Editing a nanobody against a phage tail assembly chaperone

A phenylalanine on a helix of the Caudoviricetes tail assembly chaperone offered its ring to a nanobody (VHH), amid a largely helical site of leucines and charged side chains. Structures and outcomes here were all computed, and none rests on a binding measurement.

Target sequence: MQEQKVVTIKGKDYTVQFPNVGQYYQIEVNKQRLSGGYYNTLLQNPTVSASNALDAIDIEATLSVICPQLLRDLKVGSLSELGLQDFQELRKIYLEQIFPFLKEGYDLLKS

Starting nanobody: QVQLQESGGGLVQAGGSLRLSCAASGNTYLLYRMGWYRQAPGKEREFVAAINNVGITYYADSVKGRFTISRDNAKNTVYLQMNSLKPEDTAVYYCASIDGFYWGQGTQVTVSS

The two are predicted to dock like this:
């Protein structure tokens, strides 16, 4: 329910911990840091490159908080350095598994 | 804030079609990436499709070739055209603001065999 979720990439399982309130805040701070302050500019200038950059920033900001071992195993300085196939697989996992997991927990924190 | 209102659900025979609509309003930065998720009884919510504000789309493998996500930015409305429906597609379908972490209340789709 809220404790954890297992995701698999390249045949390796990673446990994603459900974030607490401070961790949700840290994810949002990380988006601004990773974008160098240009997060809103990327949102406002919708190109394919801007879209891919936003996805990479969001995924890295999230994983750095809830599953840093996954990022270390990718052995890149930034998700923007990934090959296209690896990036597409990570985006797929984000959309299919991570986002609904985070949203479900966010809903439980609302009242 | 974001407000999402789904419509277009219903009962349909296998092989049939439905078109879902999601009227969205609120902070435009939260409407950049939109999508559809679904939840069948006793199952976890699953990803169906997503679209960003430039029209780039992503689909779950189970719906590729049968479902088409689209949007009308002038109306702030996202659509899901569902063709060749199967009983396995029976679920509550939720419109989602991915950037806002918000889902609507959902619309029921029932596909009878």
């Amino acid at each position: 329910m809220q404790e954890q979720k297992v995701v698999t990439i390249k045949g390796k399982d990673y446990t994603v911990q459900f974030p607490n309130v401070g961790q949700y805040y840290q994810i949002e701070v990380n988006k601004q840091r990773l974008s160098g302050g240009y997060y809103n500019t990327l949102l406002q200038n919708p190109t394919v490159s801007a879209s891919n950059a936003l996805d990479a920033i969001d995924i890295e900001a999230t994983l750095s908080v809830i599953c840093p071992q996954l990022l270390r195993d990718l052995k890149v300085g930034s998700l923007s350095e990934l090959g296209l196939q690896d990036f597409q697989e990570l985006r797929k996992i984000y959309l299919e598994q991570i986002f609904p997991f985070l949203k479900e927990g966010y809903d439980l924190l609302k009242s | 804030q974001v407000q999402l209102q789904e419509s277009g659900g219903g009962l349909v025979q296998a092989g049939g079609s439905l078109r879902l609509s999601c009227a969205a309003s609120g902070n435009t930065y939260l409407l950049y990436r939109m999508g559809w998720y679904r939840q069948a009884p006793g199952k976890e919510r699953e990803f169906v499709a997503a679209i960003n504000n430039v029209g780039i789309t992503y689909y779950a493998d189970s719906v590729k070739g049968r479902f088409t996500i689209s949007r009308d930015n002038a109306k702030n409305t996202v659509y899901l055209q569902m063709n060749s429906l199967k009983p396995e597609d029976t679920a509550v379908y939720y419109c989602a603001s991915i950037d806002g972490f918000y889902w609507g209340q959902g619309t029921q789709v029932t596909v009878s065999s």

Numbering runs sequentially along each chain, without an antibody scheme. In the starting model, the nanobody's Y37, I98, F101 and W103 surrounded that phenylalanine, target F99. Its F47, A50 and Y58 lay against target L95, and its R33 paired with target D55 and D58. Each mutant was built on, and compared with, the best design so far, called the parent. Edits always refer to the nanobody.

1. Y29S/D99N was superior by the score and became the parent. In CDR1, Y29 had packed against target L43 and Q44 and hydrogen-bonded to the latter, whereas serine only grazed L43. In CDR3, D99 had sat near target D58, like charge against like, and asparagine neutralized it. Nanobody Y32 also gained a hydrogen bond to target D55, and I98 reached target L95. Relief of repulsion is a plausible cause, but neither edit was tested alone.

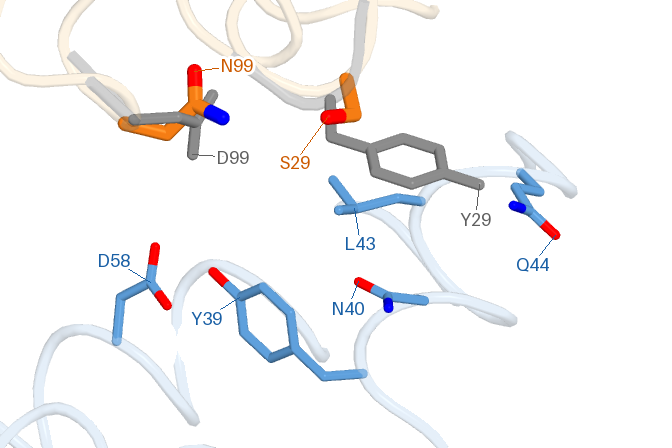
Y29S/D99N near target L43, Q44 and D58, with old side chains gray, new ones orange and target residues blue. Each close-up shows one of several predicted models, with close polar atoms joined by dashes; the text follows the consensus of the predictions, so the two can differ.

2. F101Y/Y102W left the score about level, and the parent stayed. At CDR3 position 101, tyrosine lay against target F99, L102, K103 and Y106 just as phenylalanine had, though a backbone hydrogen bond to target K110 disappeared. Tryptophan at 102 took over the packing against K110. Larger aromatics seemed to find nothing new.

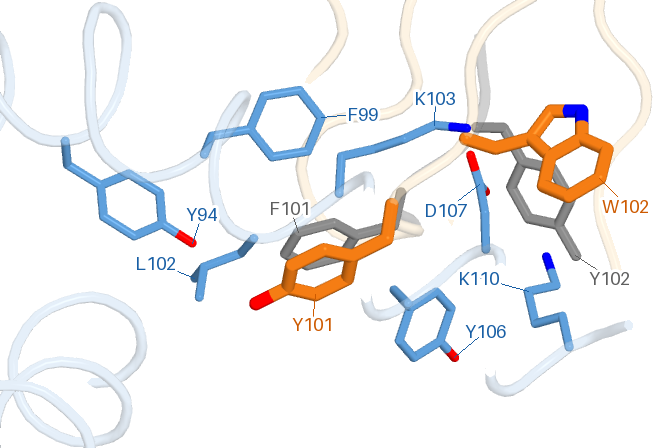
F101Y/Y102W beside target F99, L102, K103, Y106 and K110.

3. R33W was more likely to bind, by the model, and was carried forward. The CDR1 arginine had formed salt bridges with target D55 and D58. Tryptophan hydrogen-bonded to D55 and packed against it and against target R91 and L95, while nanobody N99 gained a hydrogen bond to D58. An indole combines a donor NH with a broad nonpolar face, which probably suited this border between acidic and hydrophobic surface.

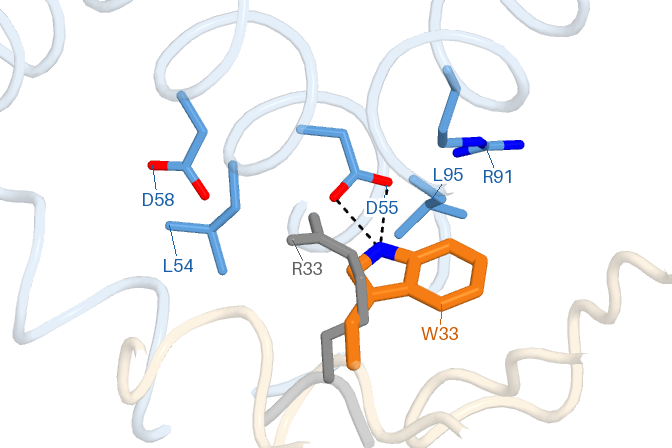
R33W among target D55, D58, R91 and L95.

4. Y32R proved superior by the score and became the next parent. This CDR1 tyrosine had rested on target L43, S51 and L54, with hydrogen bonds to S51. Arginine kept the L54 contact and formed salt bridges with target D55 and D58. The acidic pair thus regained the positive partner it had lost at nanobody position 33, with W33 still in place, a likely source of the gain.

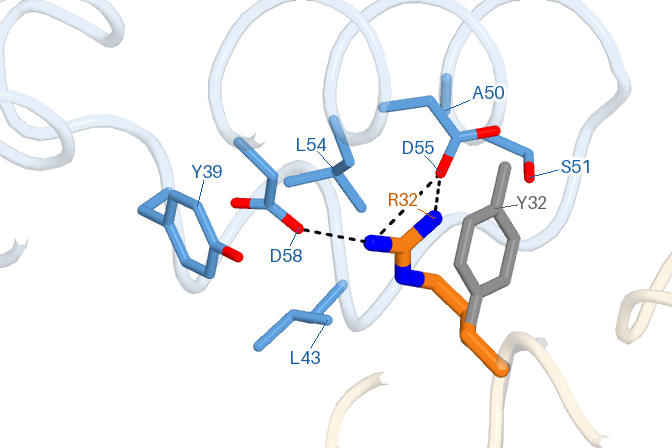
Y32R beside target S51, L54, D55 and D58.

5. Y102G made no real difference to the score and was not kept. In this parent, the CDR3 tyrosine only brushed target F99 and K103, and glycine did the same. Removing the whole ring cost nothing evident, suggesting that it had contributed little.

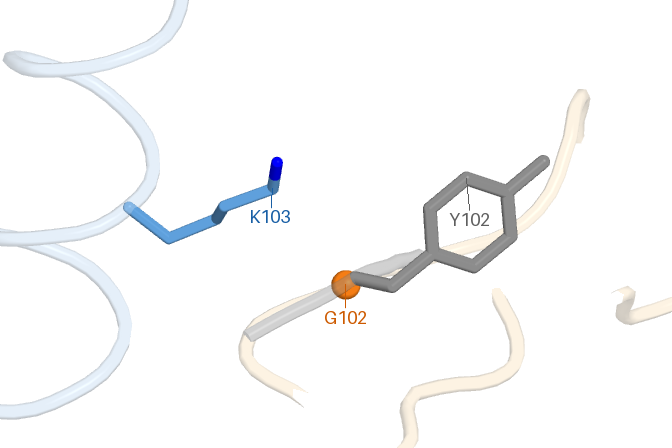
Y102G near target K103.

6. I56V/I98A was inferior by the score and was dropped. In CDR2, I56 had leaned on target R91, which valine scarcely reached. In CDR3, I98 had spanned target L95 and F99, but alanine touched only F99. Hydrogen bonds from nanobody N52 to target S51 and from nanobody W103 to target D107 also vanished. Trimming both side chains may have loosened the packing, though their shares cannot be separated.

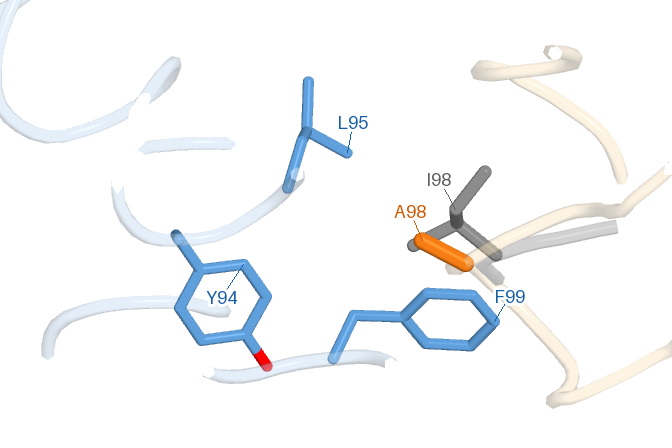
I98A beside target Y94, L95 and F99.

7. By the model, W33Y/Y59V was less likely to bind, so the parent stood. Tyrosine at 33 retained packing on target L95 but lost the tryptophan's contacts with target D55 and R91. In CDR2, the backbone of Y59 had hydrogen-bonded to target K92, whereas valine made no lasting contact. The smaller ring may have bridged the site less well, but the second edit clouds that reading.

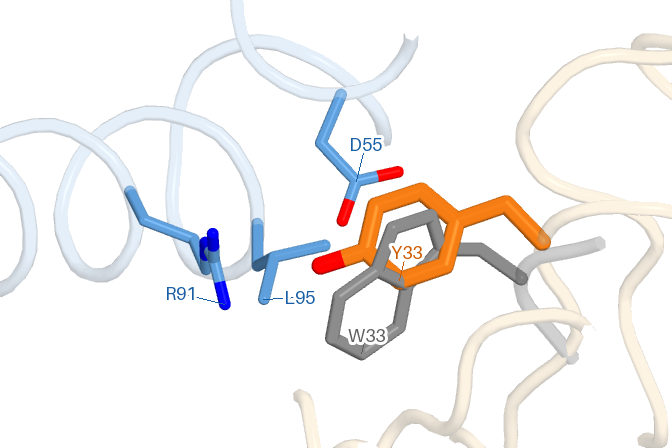
W33Y among target D55, R91 and L95.

8. N52T came out inferior by the score and was discarded. The CDR2 asparagine had hydrogen-bonded to target S51, while the shorter, branched threonine only skimmed S51 and D55. Nanobody W33 gained packing on target I59 and Y94 but lost its hydrogen bond to D55, and nanobody I56 left target R91. The cost may have come from this wider rearrangement.

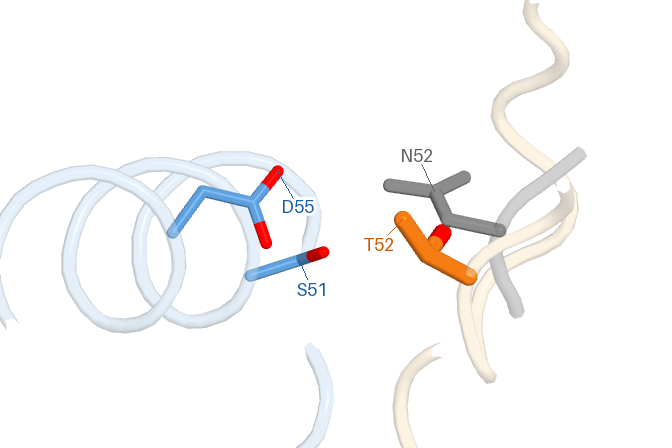
N52T near target S51 and D55.

9. I56E was about as likely to bind as the parent, by the model, and was not adopted. Glutamate replaced the isoleucine's packing on target R91 with a salt bridge. Charged groups give up favorable contact with water when they pair, which may explain why the exchange came out even.

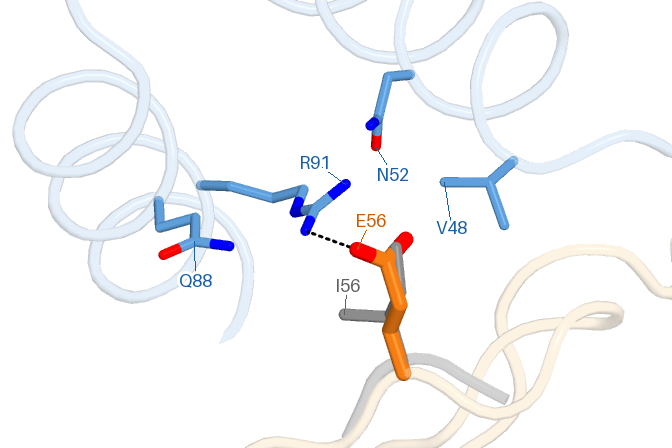
I56E near target V48, Q88 and R91.

10. With S29G the score hardly moved, and serine stayed. The CDR1 serine had by now settled against target L43, which glycine barely reached. That small contact appeared dispensable.

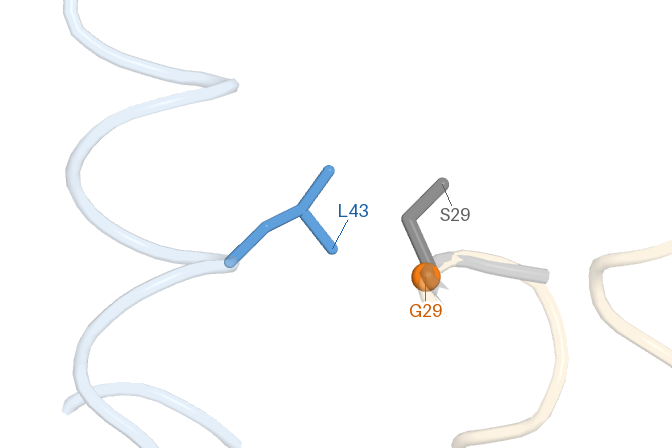
S29G beside target L43.

11. A50H/I56F was far inferior by the score and was rejected. Histidine pressed on target L95, which the CDR2 alanine had only grazed, and phenylalanine turned from target R91 toward target V48 and N52. Three framework residues lost contacts: F47 with target L95, D61 with target K92, and W103 with target P100. The added bulk may have pushed the framework off the target, although neither edit was isolated.

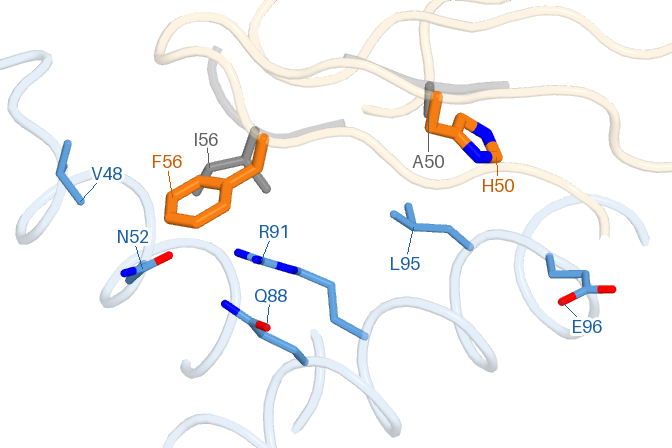
A50H/I56F among target V48, N52, R91 and L95.

12. V54Y/Y102I scored on a par with the parent, which was retained. In CDR2, V54 had touched target V48. Tyrosine packed on target T47, V48 and S51 and hydrogen-bonded to the backbone of the target's P46 and T47, in a loop. Isoleucine at 102 remained marginal. The hydrogen bond from nanobody N52 to S51 was lost, perhaps offsetting the new contacts, and its loss here suggests that this bond alone did not explain N52T.

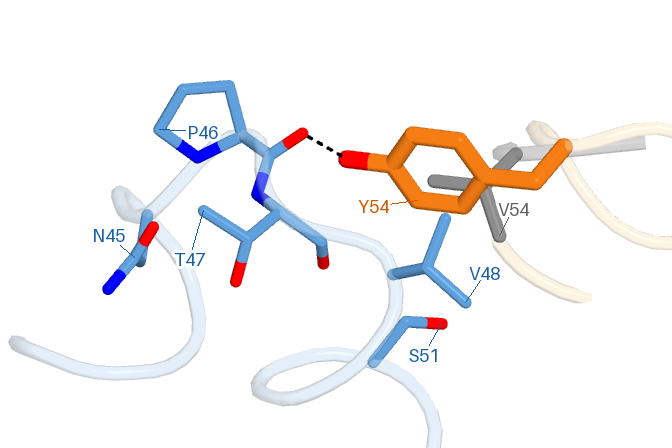
V54Y beside target P46, T47, V48 and S51.

13. I98Y was far less likely to bind, by the model, and was set aside. Tyrosine kept the isoleucine's contact with target F99 but lost target L95, and nanobody W103 lost its hydrogen bond to target D107. The same losses had accompanied alanine at this position. A medium-sized aliphatic side chain therefore seemed to fit best, although so few changed contacts do not fully explain so large a drop.

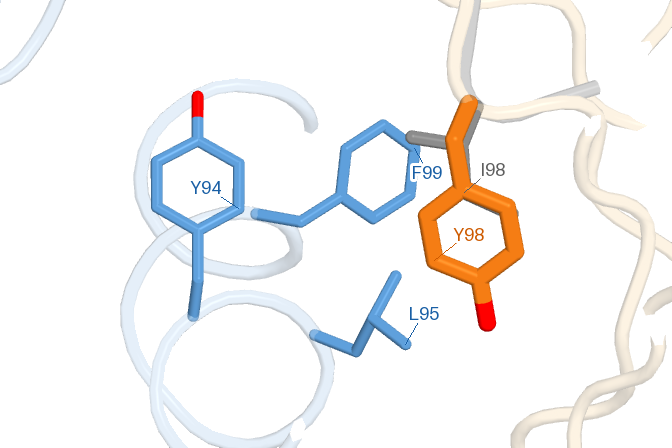
I98Y beside target Y94, L95 and F99.

14. W33M was inferior by the score, so tryptophan stayed. Methionine barely met target D55 and R91, and lost both the hydrogen bond to D55 and the packing on target L95. Nanobody I56 and Y58 also lost their hold on target R91 and Q88, respectively. A slender, flexible side chain evidently could not stand in for the indole.

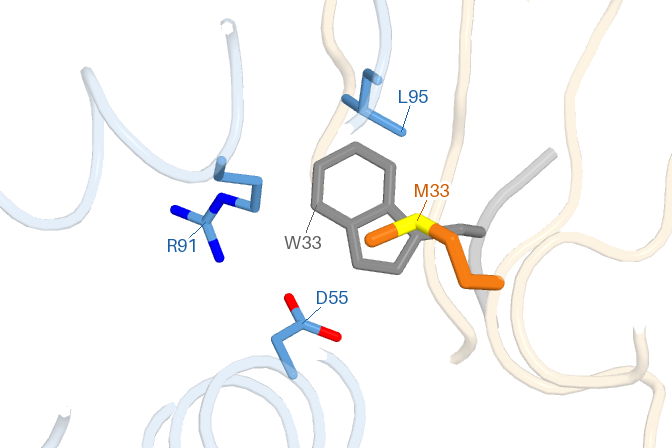
W33M among target D55, R91 and L95.

15. For V54Y/Y58N the model gave much the same likelihood of binding, and the parent was kept. Tyrosine at 54 again reached the target's P46 and T47. In CDR2, Y58 had touched target Q88, R91, K92 and L95, with hydrogen bonds to the first two, while asparagine kept only L95. The salt bridge from nanobody D61 to K92 also went. Either these contacts mattered less than they appeared to, or Y54 compensated.

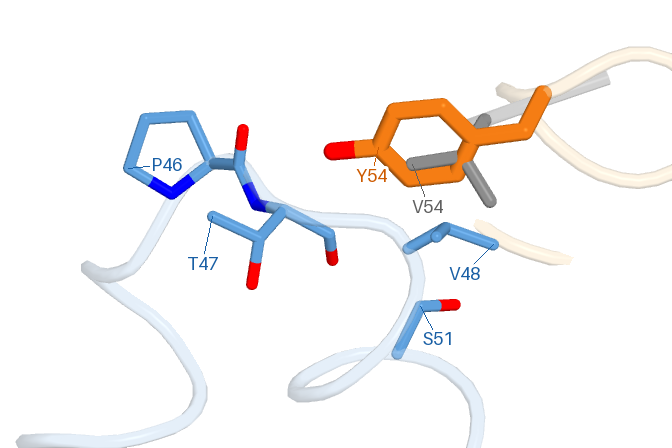
V54Y near target P46, T47, V48 and S51.

16. V54A neither raised nor lowered the score appreciably and was not carried forward. Alanine still packed on target V48, while nanobody R32 gained contact with target S51 and I56 lost target R91. With alanine, valine and tyrosine all tolerated, position 54 seemed indifferent to size.

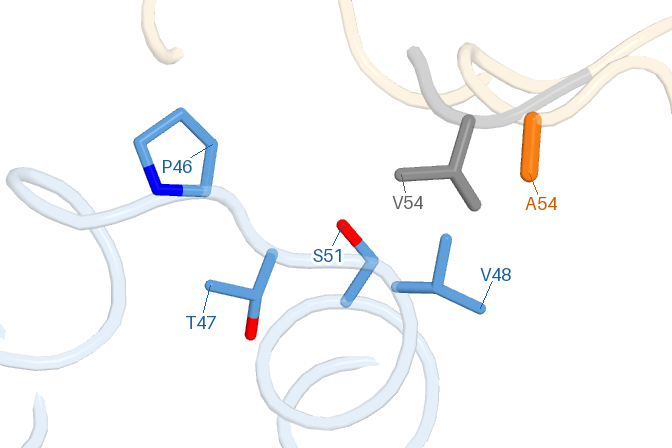
V54A near target P46, T47, V48 and S51.

17. Y59I was level with the parent by the score and was left out. The tyrosine's backbone hydrogen bond to target K92 gave way to a faint touch. This tolerance of a branched aliphatic residue suggests that the loss with W33Y/Y59V came mainly from position 33.

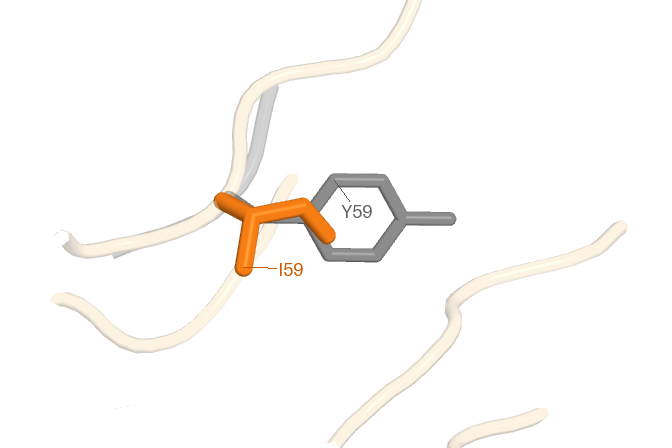
Y59I, with no target residue close enough to be drawn.

18. W33F was less likely to bind, by the model, and was not kept. Phenylalanine packed on target D55 and L95, but it had no donor for D55 and missed target R91. Nanobody I56 and Y58 again let go of R91 and target Q88, respectively. An aromatic ring alone was apparently insufficient.

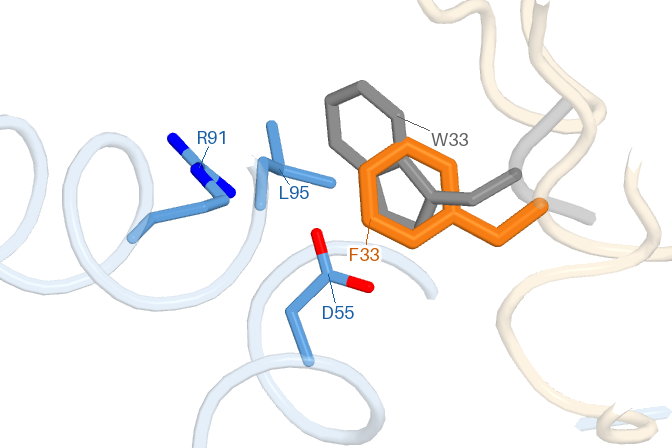
W33F among target D55, R91 and L95.

19. W33M/F101M ranked as inferior by the score and was dropped. Methionine at 33 only brushed target D55. At 101, methionine preserved the phenylalanine's packing on target F99, L102, K103 and Y106, along with its backbone hydrogen bond to K103. Since W33M alone had also fallen behind, the missing tryptophan probably accounted for the result.

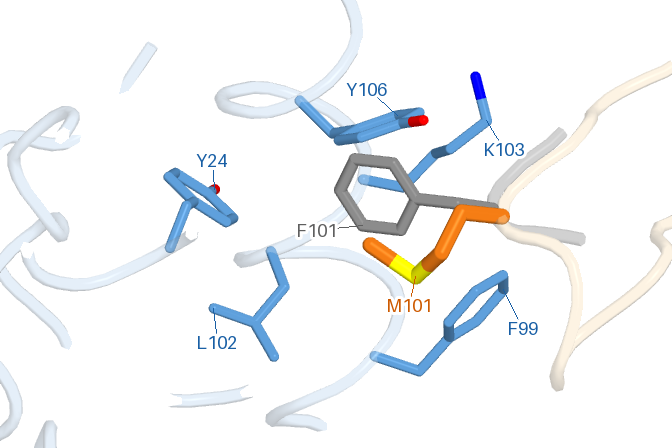
F101M beside target F99, L102, K103 and Y106.

The best design overall was mutant 4, carrying Y29S/Y32R/R33W/D99N. It was far superior to the starting nanobody by the score, and its interface was predicted with confidence.

Final nanobody: QVQLQESGGGLVQAGGSLRLSCAASGNTSLLRWMGWYRQAPGKEREFVAAINNVGITYYADSVKGRFTISRDNAKNTVYLQMNSLKPEDTAVYYCASINGFYWGQGTQVTVSS

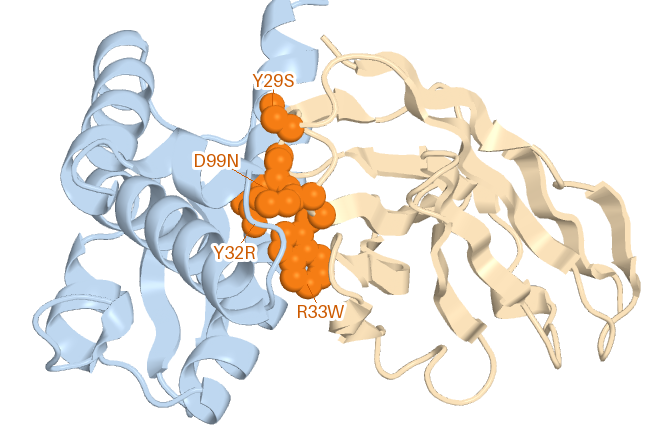
The final complex, with the target pale blue, the nanobody pale orange and side chains that differ from the start as orange spheres.

The predictions favored a binder that served both the acidic pair and the neighboring hydrophobic surface of this target. Target D55 and D58 were best met by arginine at nanobody position 32, with tryptophan at 33 donating a hydrogen bond to D55 while covering target R91 and L95. Isoleucine at 98 bridged target L95 and F99, and asparagine was preferred to threonine at 52. Around these, framework Y37, F47 and W103 and a large, mostly nonpolar side chain at 101 covered the target from L95 to Y106, though those framework residues were never varied.

Nanobody positions 29, 54, 59 and 102 tolerated substitution, and 56 accepted either isoleucine or glutamate beside target R91. The predictions argued against replacing W33, shrinking or enlarging I98, and adding bulk at 50 and 56 together. More tentatively, they favored keeping negative charge at position 99 away from target D58.